# Side-chain replacements in a nanobody against a GYD domain-containing protein

The starting design is a 124-residue nanobody (VHH) with no well-defined modelled position on its target, a GYD domain-containing protein. Every structure and binding outcome here is computed, not measured.

Target: MATYLIFTRLGPDSFKDPAEFRQLADRVSEEIRKRCPGVTWKDSYVTLGRYDIVDVVEANDQAEVERAAMIIRALARATTETMVATPWKEFLQRLG

Starting nanobody: EVQVVESGGGLVQPGGSLRLSCAASGFTGDYIIKLMAWYRQAPGNQHERVAYINNEGRTWYRDSVKGRFTISRDNAKNTGYLQMNSLKSEDTAVYYCATGIVEGGSSNPGRDYWGQGTQVTVSS

Numbering is sequential along each chain rather than by an antibody scheme, and residues belong to the binder unless marked as the target's. Each round makes one or two replacements in the incumbent, the best design so far.

## Round 1: G100K

G100K, placed in the starting design, is predicted to be unfavorable to binding. It puts a long, positively charged side chain where CDR3 had none. Neither version docks reliably, so contacts cannot explain the difference, and the start remains the incumbent.

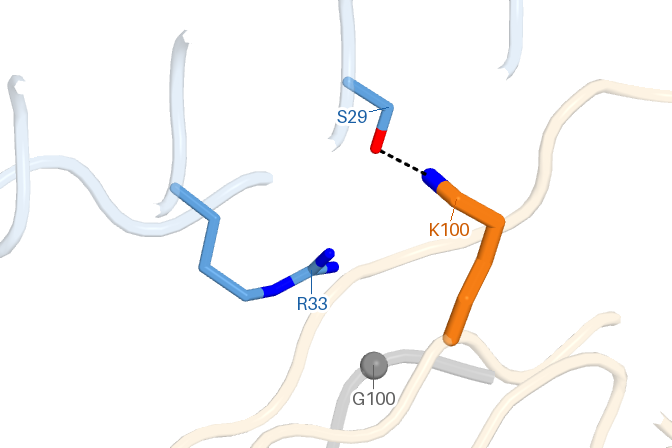
G100K with target S29 and R33, showing the old side chain in gray, the new one in orange and target residues in blue. Here and below, any dashes link polar atoms that lie close in one sampled model; the text goes by what most predictions agree on, which may be fewer bonds.

## Round 2: K34D+G105D

With K34D+G105D in place, the binder is predicted to underperform the incumbent. The pair reverses a charge in CDR1 and adds an acid to CDR3. There is still no dependable pose to interpret, and neither replacement can be blamed individually.

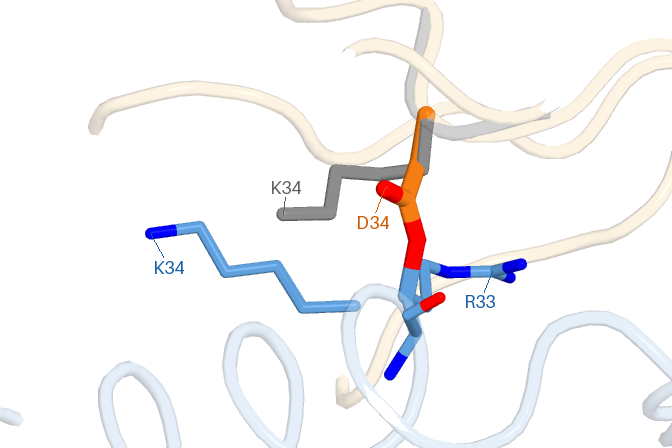
Binder K34D with target R33 and K34, the old binder laid onto the new pose.

## Round 3: L35A+W60D

What L35A+W60D produces is tighter predicted binding, and the nanobody now settles into a defined pose. A35 in CDR1 only grazes R33 on a target helix, while D60 in CDR2 makes no lasting contact. Since neither grips the target, shedding hydrophobic bulk may let the rest of the binder seat itself, though their contributions cannot be separated. Both are carried forward.

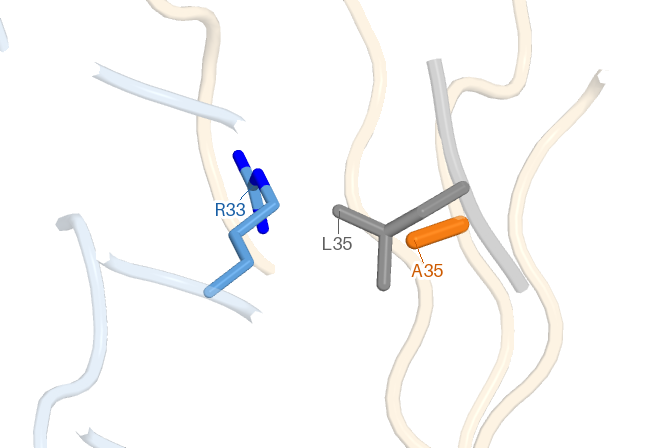
L35A with target R33.

## Round 4: Y52P

Y52P shifts predicted binding sharply for the worse. In the incumbent, this CDR2 tyrosine hydrogen-bonds to target E30 and lies against target R33. With proline, the pose becomes uncertain. A likely reason is the loss of the broad ring resting on the helix, and proline may also strain the backbone.

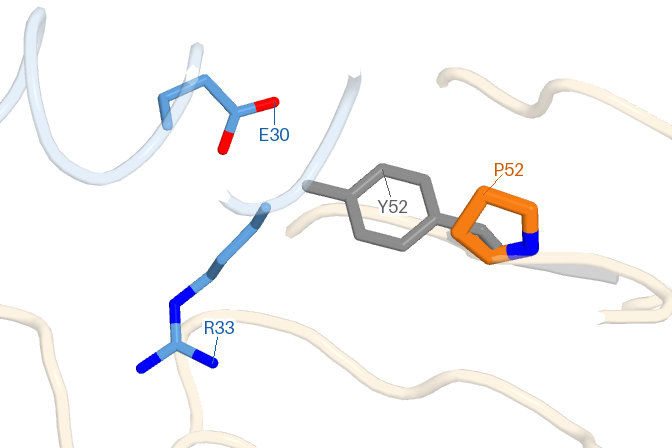
Y52P with target E30 and R33, the variant laid onto the earlier pose.

## Round 5: D112S

The replacement is D112S, and the computed outcome is a steep decline. D112 in CDR3 forms a salt bridge with target R33 and sits against target strand residues T40 and W41. Its side chain and backbone both hydrogen-bond to the backbone of target W41. The serine variant has no settled pose, perhaps because serine is too small to maintain those contacts or supply others.

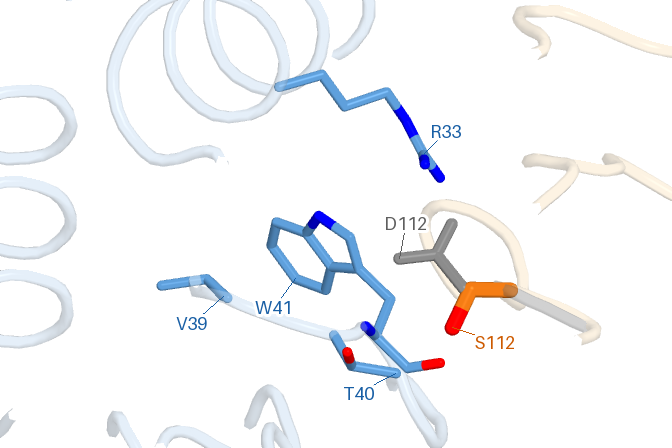
D112S with target R33, V39, T40 and W41, the variant laid onto the earlier pose.

## Round 6: G105F

G105F seems unfavorable to binding in the prediction. G105 in CDR3 only brushes target R22, and the phenylalanine version cannot be placed reliably. There is little contact to lose, so the cost may come from crowding or reduced loop flexibility.

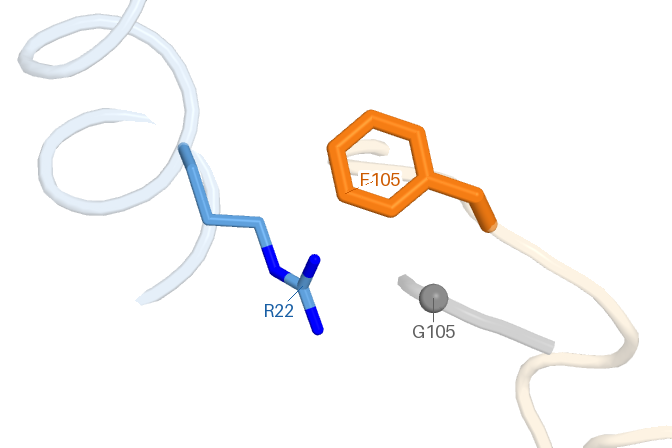
G105F with target R22.

## Round 7: Y52V

With Y52V in place, the binder is expected to fall far behind the incumbent. Valine is easier on a backbone than proline, yet the defined pose disappears again. This points to the tyrosine side chain itself, whose reach toward target E30 and R33 a short, branched residue probably cannot match.

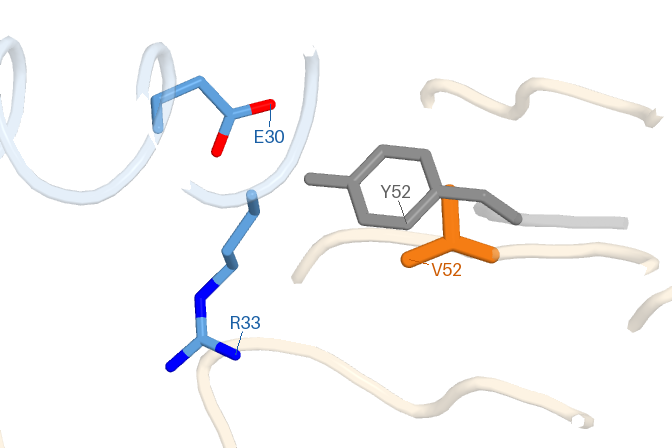
Y52V with target E30 and R33.

## Round 8: P109L

P109L produces weaker predicted binding. P109 in CDR3 rests on target W41 and hydrogen-bonds through its backbone to target R33. Leucine keeps both interactions and adds packing against target V28 and S29, so the contacts do not explain the decline. Proline's rigidity may be worth more to this loop than extra hydrophobic surface.

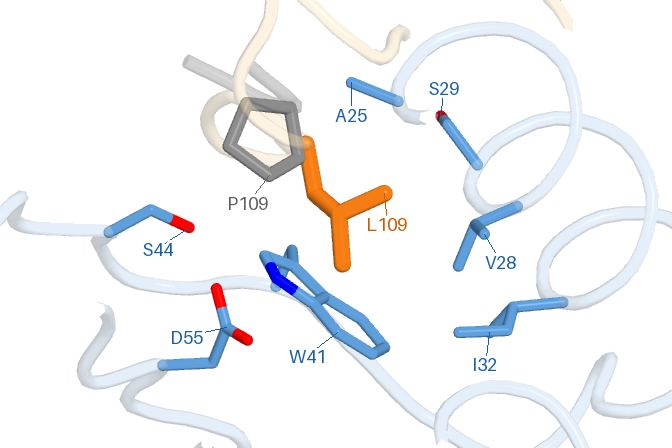
P109L with nearby target residues, including V28, S29, I32 and W41.

## Round 9: G100Y

G100Y moves modelled binding strongly in the unfavorable direction. G100 lies just within reach of target R33, and with tyrosine there the binder has no clear placement. Both lysine and tyrosine lose to glycine, which suggests that the base of CDR3 has little room for a large side chain.

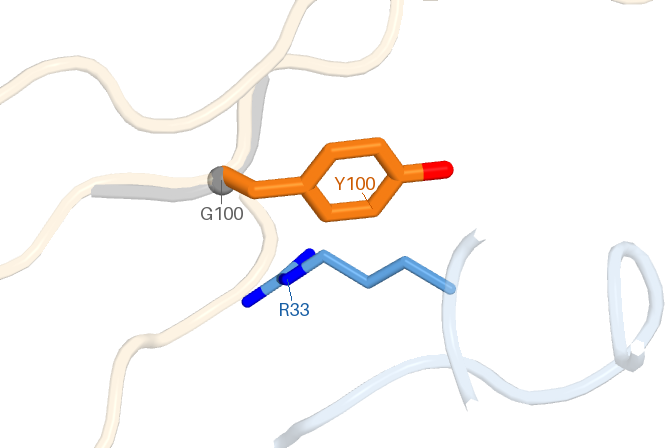
G100Y with target R33, the variant laid onto the earlier pose.

## Round 10: P109Y+D112F

CDR3 receives P109Y+D112F, and the predicted result is a large decline. Both original residues contact target R33 and W41, whereas the variant finds no stable arrangement. Two aromatic rings may overfill this part of the interface, but either could account for most of the loss.

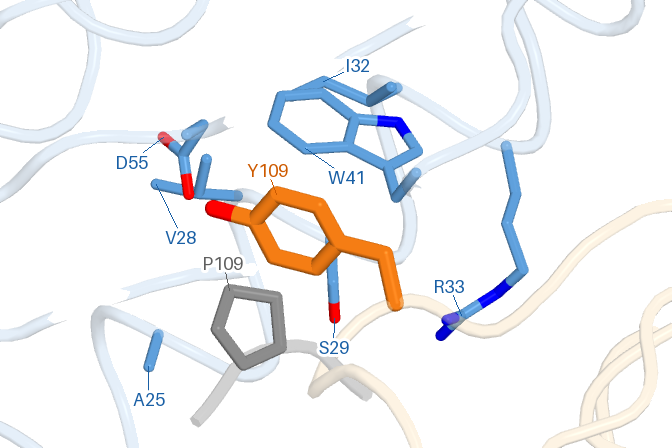
P109Y with nearby target residues, including S29, I32, R33 and W41.

## Round 11: R111E

R111E is computed to be highly unfavorable to binding. R111 in CDR3 lies along target K42 and hydrogen-bonds to its backbone. An acid near a lysine might look attractive, but the pose becomes unreliable. Glutamate is shorter and cannot donate a side-chain hydrogen bond to a backbone carbonyl, which may matter more than pairing charges.

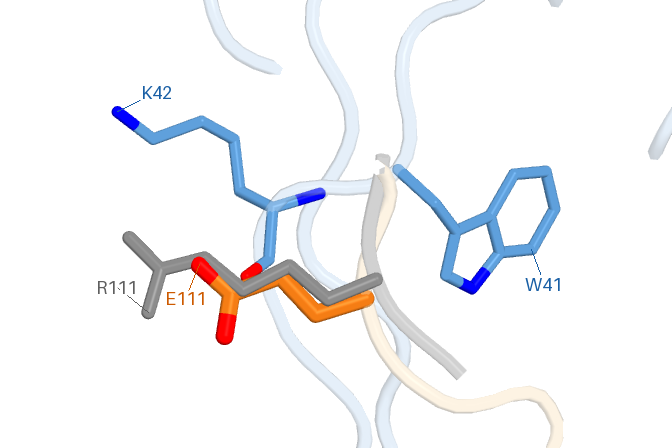
R111E with target W41 and K42.

## Round 12: G110W

With G110W in place, the binder is predicted to underperform the incumbent by a wide margin. G110 makes only glancing contact with target R33 and W41, and the tryptophan variant does not dock convincingly. Glycine probably lets CDR3 pass close to the target where an indole ring cannot fit.

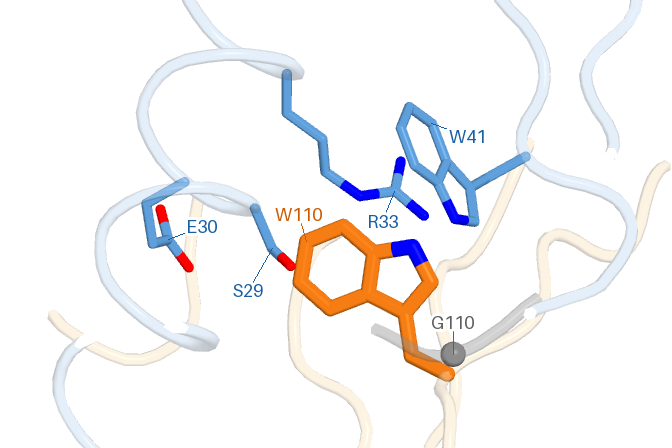
G110W with target S29, E30, R33 and W41.

## Round 13: N54H+R111W

What N54H+R111W produces is much weaker modelled binding. N54 in CDR2 packs against and hydrogen-bonds to target E30, while R111 holds the backbone of target K42. Rings replace both polar side chains, and no clear pose remains. Disturbing either hydrogen bond could be responsible.

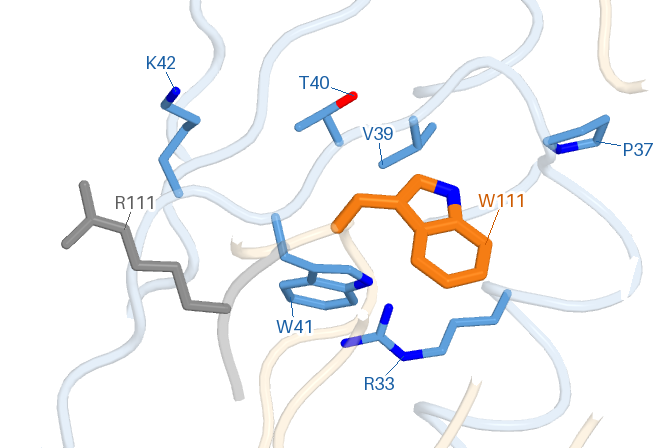
R111W with target residues including T40, W41 and K42, the variant laid onto the earlier pose.

## Round 14: D112M

D112M shifts predicted binding sharply for the better. Position 112 gives up its salt bridge to target R33 and its contacts with target T40 and W41. Methionine instead lies against target R33 and P37, a loop residue.

The pose moves as well. Binder K34 gains packing against target R33, framework R49 against target K34, and Y52 against target E30. Y39 loses its hydrogen bond to the backbone of target P37, and R49 lets go of both target P37 and the backbone of target R33.

A flexible, nonpolar side chain plausibly suits the proline ring and the hydrocarbon stem of arginine, offering packing that serine cannot. D112M joins the incumbent.

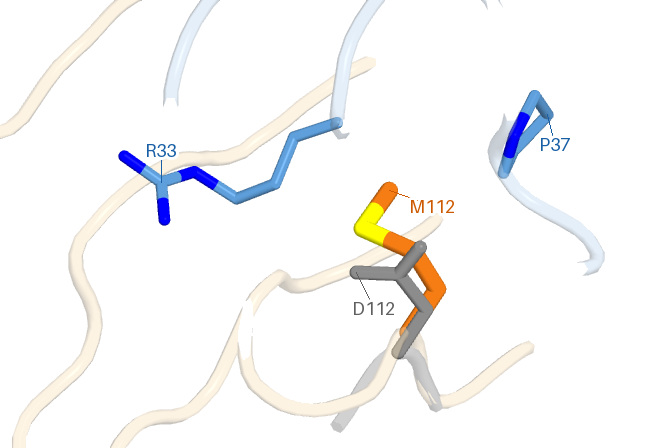
D112M with target R33 and P37, the old binder laid onto the new pose.

## Round 15: G110E+R111S

The binder takes G110E+R111S, and the computed outcome is a severe decline. In the shifted pose, G110 makes a backbone-to-backbone hydrogen bond with target W41, and R111 rests on target T40. The variant has no dependable placement. Glutamate may obstruct the close backbone approach and serine may forfeit packing, consistent with the single replacements at these positions.

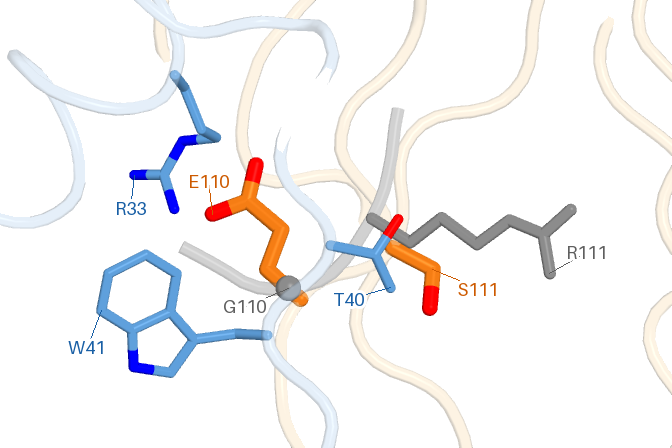
G110E+R111S with target R33, T40 and W41, the variant laid onto the earlier pose.

## Round 16: V102Q+N108Q

V102Q+N108Q appears strongly unfavorable to predicted binding. Within CDR3, V102 just skims target R33, while N108 sits against target W41 and hydrogen-bonds through its backbone to target S29 and R33. The pose becomes uncertain with two glutamines. The loop may change shape, but this pair cannot show which replacement matters.

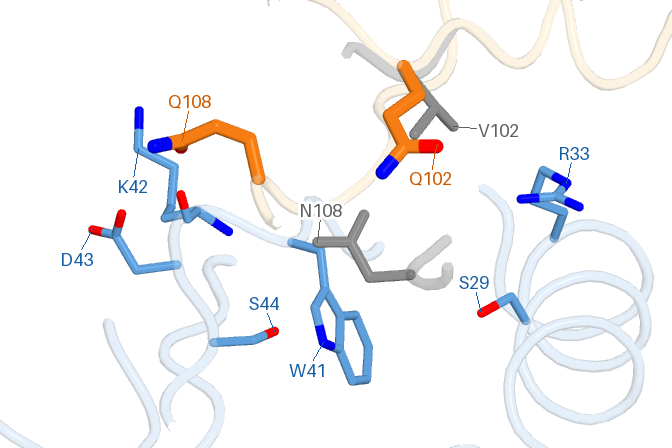
V102Q+N108Q with target residues including S29, R33, W41 and S44, the variant laid onto the earlier pose.

## Round 17: N108S

With N108S in place, the binder is predicted to roughly match the incumbent. Serine retains the backbone hydrogen bond to target R33 and the packing against target W41, losing the bond to target S29 at no evident cost. The asparagine amide therefore seems dispensable, but with nothing gained, N108 stays.

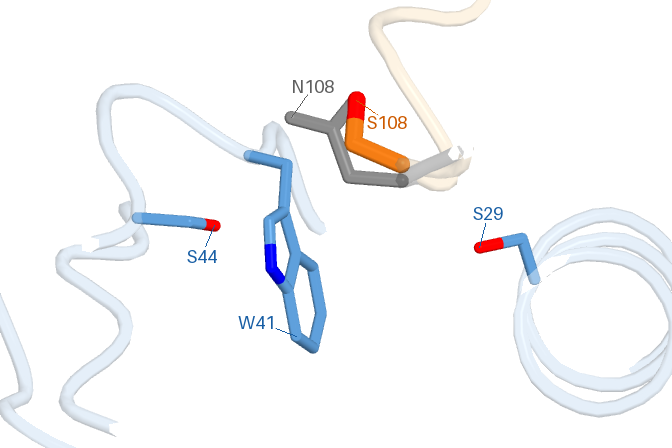
N108S with target S29, W41 and S44.

## Round 18: G104R

G104R produces tighter predicted binding. Neither glycine nor arginine at this CDR3 position touches the target consistently, and elsewhere Y52 loses its hydrogen bond to target E30, so the contacts do not account for the gain. An effect on loop shape or overall charge is possible. G104R is carried forward.

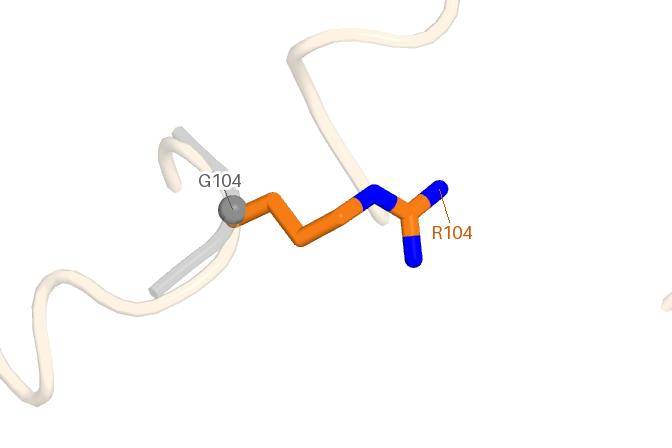
G104R, with no target residue close enough to be drawn.

## Round 19: N108L

N108L leaves computed binding about where it was. Leucine preserves the backbone hydrogen bond to target R33 and the contact with target W41. It also reaches target S44, while S107 picks up target A25, but the extra contact brings no clear benefit. As with serine, the backbone seems to matter more than the side chain, and the incumbent keeps N108.

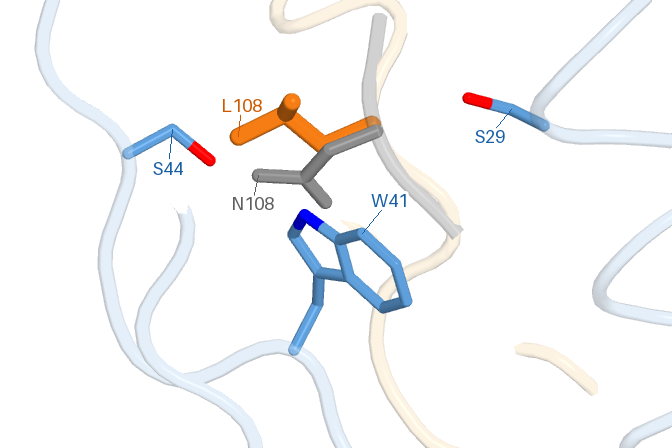
N108L with target S29, W41 and S44.

## The best design and what the target wants

The best design of the series carries L35A+W60D+G104R+D112M. It has a confidently modelled interface and is predicted to bind far better than the start.

Final nanobody: EVQVVESGGGLVQPGGSLRLSCAASGFTGDYIIKAMAWYRQAPGNQHERVAYINNEGRTDYRDSVKGRFTISRDNAKNTGYLQMNSLKSEDTAVYYCATGIVERGSSNPGRMYWGQGTQVTVSS

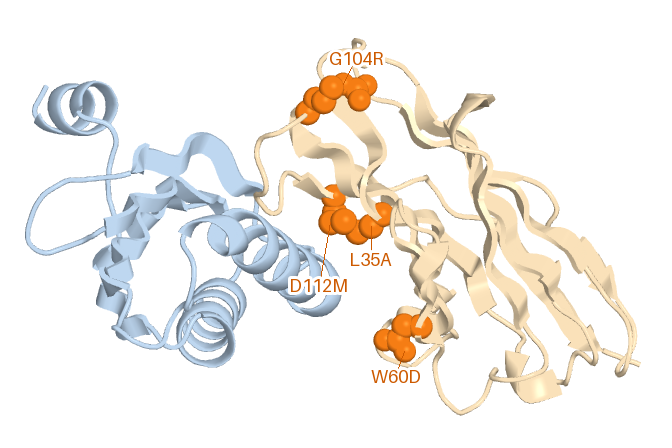
The whole final complex, with the target in pale blue, the binder in pale orange and side chains that differ from the start as orange spheres.

Along the target's helix, the predictions favor an aromatic ring surrounded by complementary polar groups. Y52 lies against target E30 and K34, and its ring appears more important than its hydrogen bond. N54 hydrogen-bonds to target E30, R58 forms a salt bridge with the same glutamate, and D60 now forms one with target K34. R49 also holds target K34, while binder K34 leans on target R33. Alanine at 35 and aspartate at 60 are favored as a pair over leucine and tryptophan.

CDR3 spans the helix and the neighboring strand, largely through its backbone. G105 hydrogen-bonds to target R22, S107 to target R22, D26 and S29, N108 to target R33, and G110 to target W41. The predictions favor proline at 109 against target S29, I32 and W41, and arginine at 111 against target T40. At target P37 they favor nonpolar packing, supplied by a flexible methionine at 112 alongside framework W114. Position 108 accepts asparagine, serine or leucine, and arginine is preferred to glycine at 104 without any steady contact.

The predictions argue against adding bulk at glycines 100, 105 and 110, removing the ring at 52, reversing the charge at 111 or shrinking 112 to serine. They also give no reward for the extra contacts that leucine makes at 108 or 109, which suggests that preserving the shape of CDR3 matters more than enlarging its contact surface.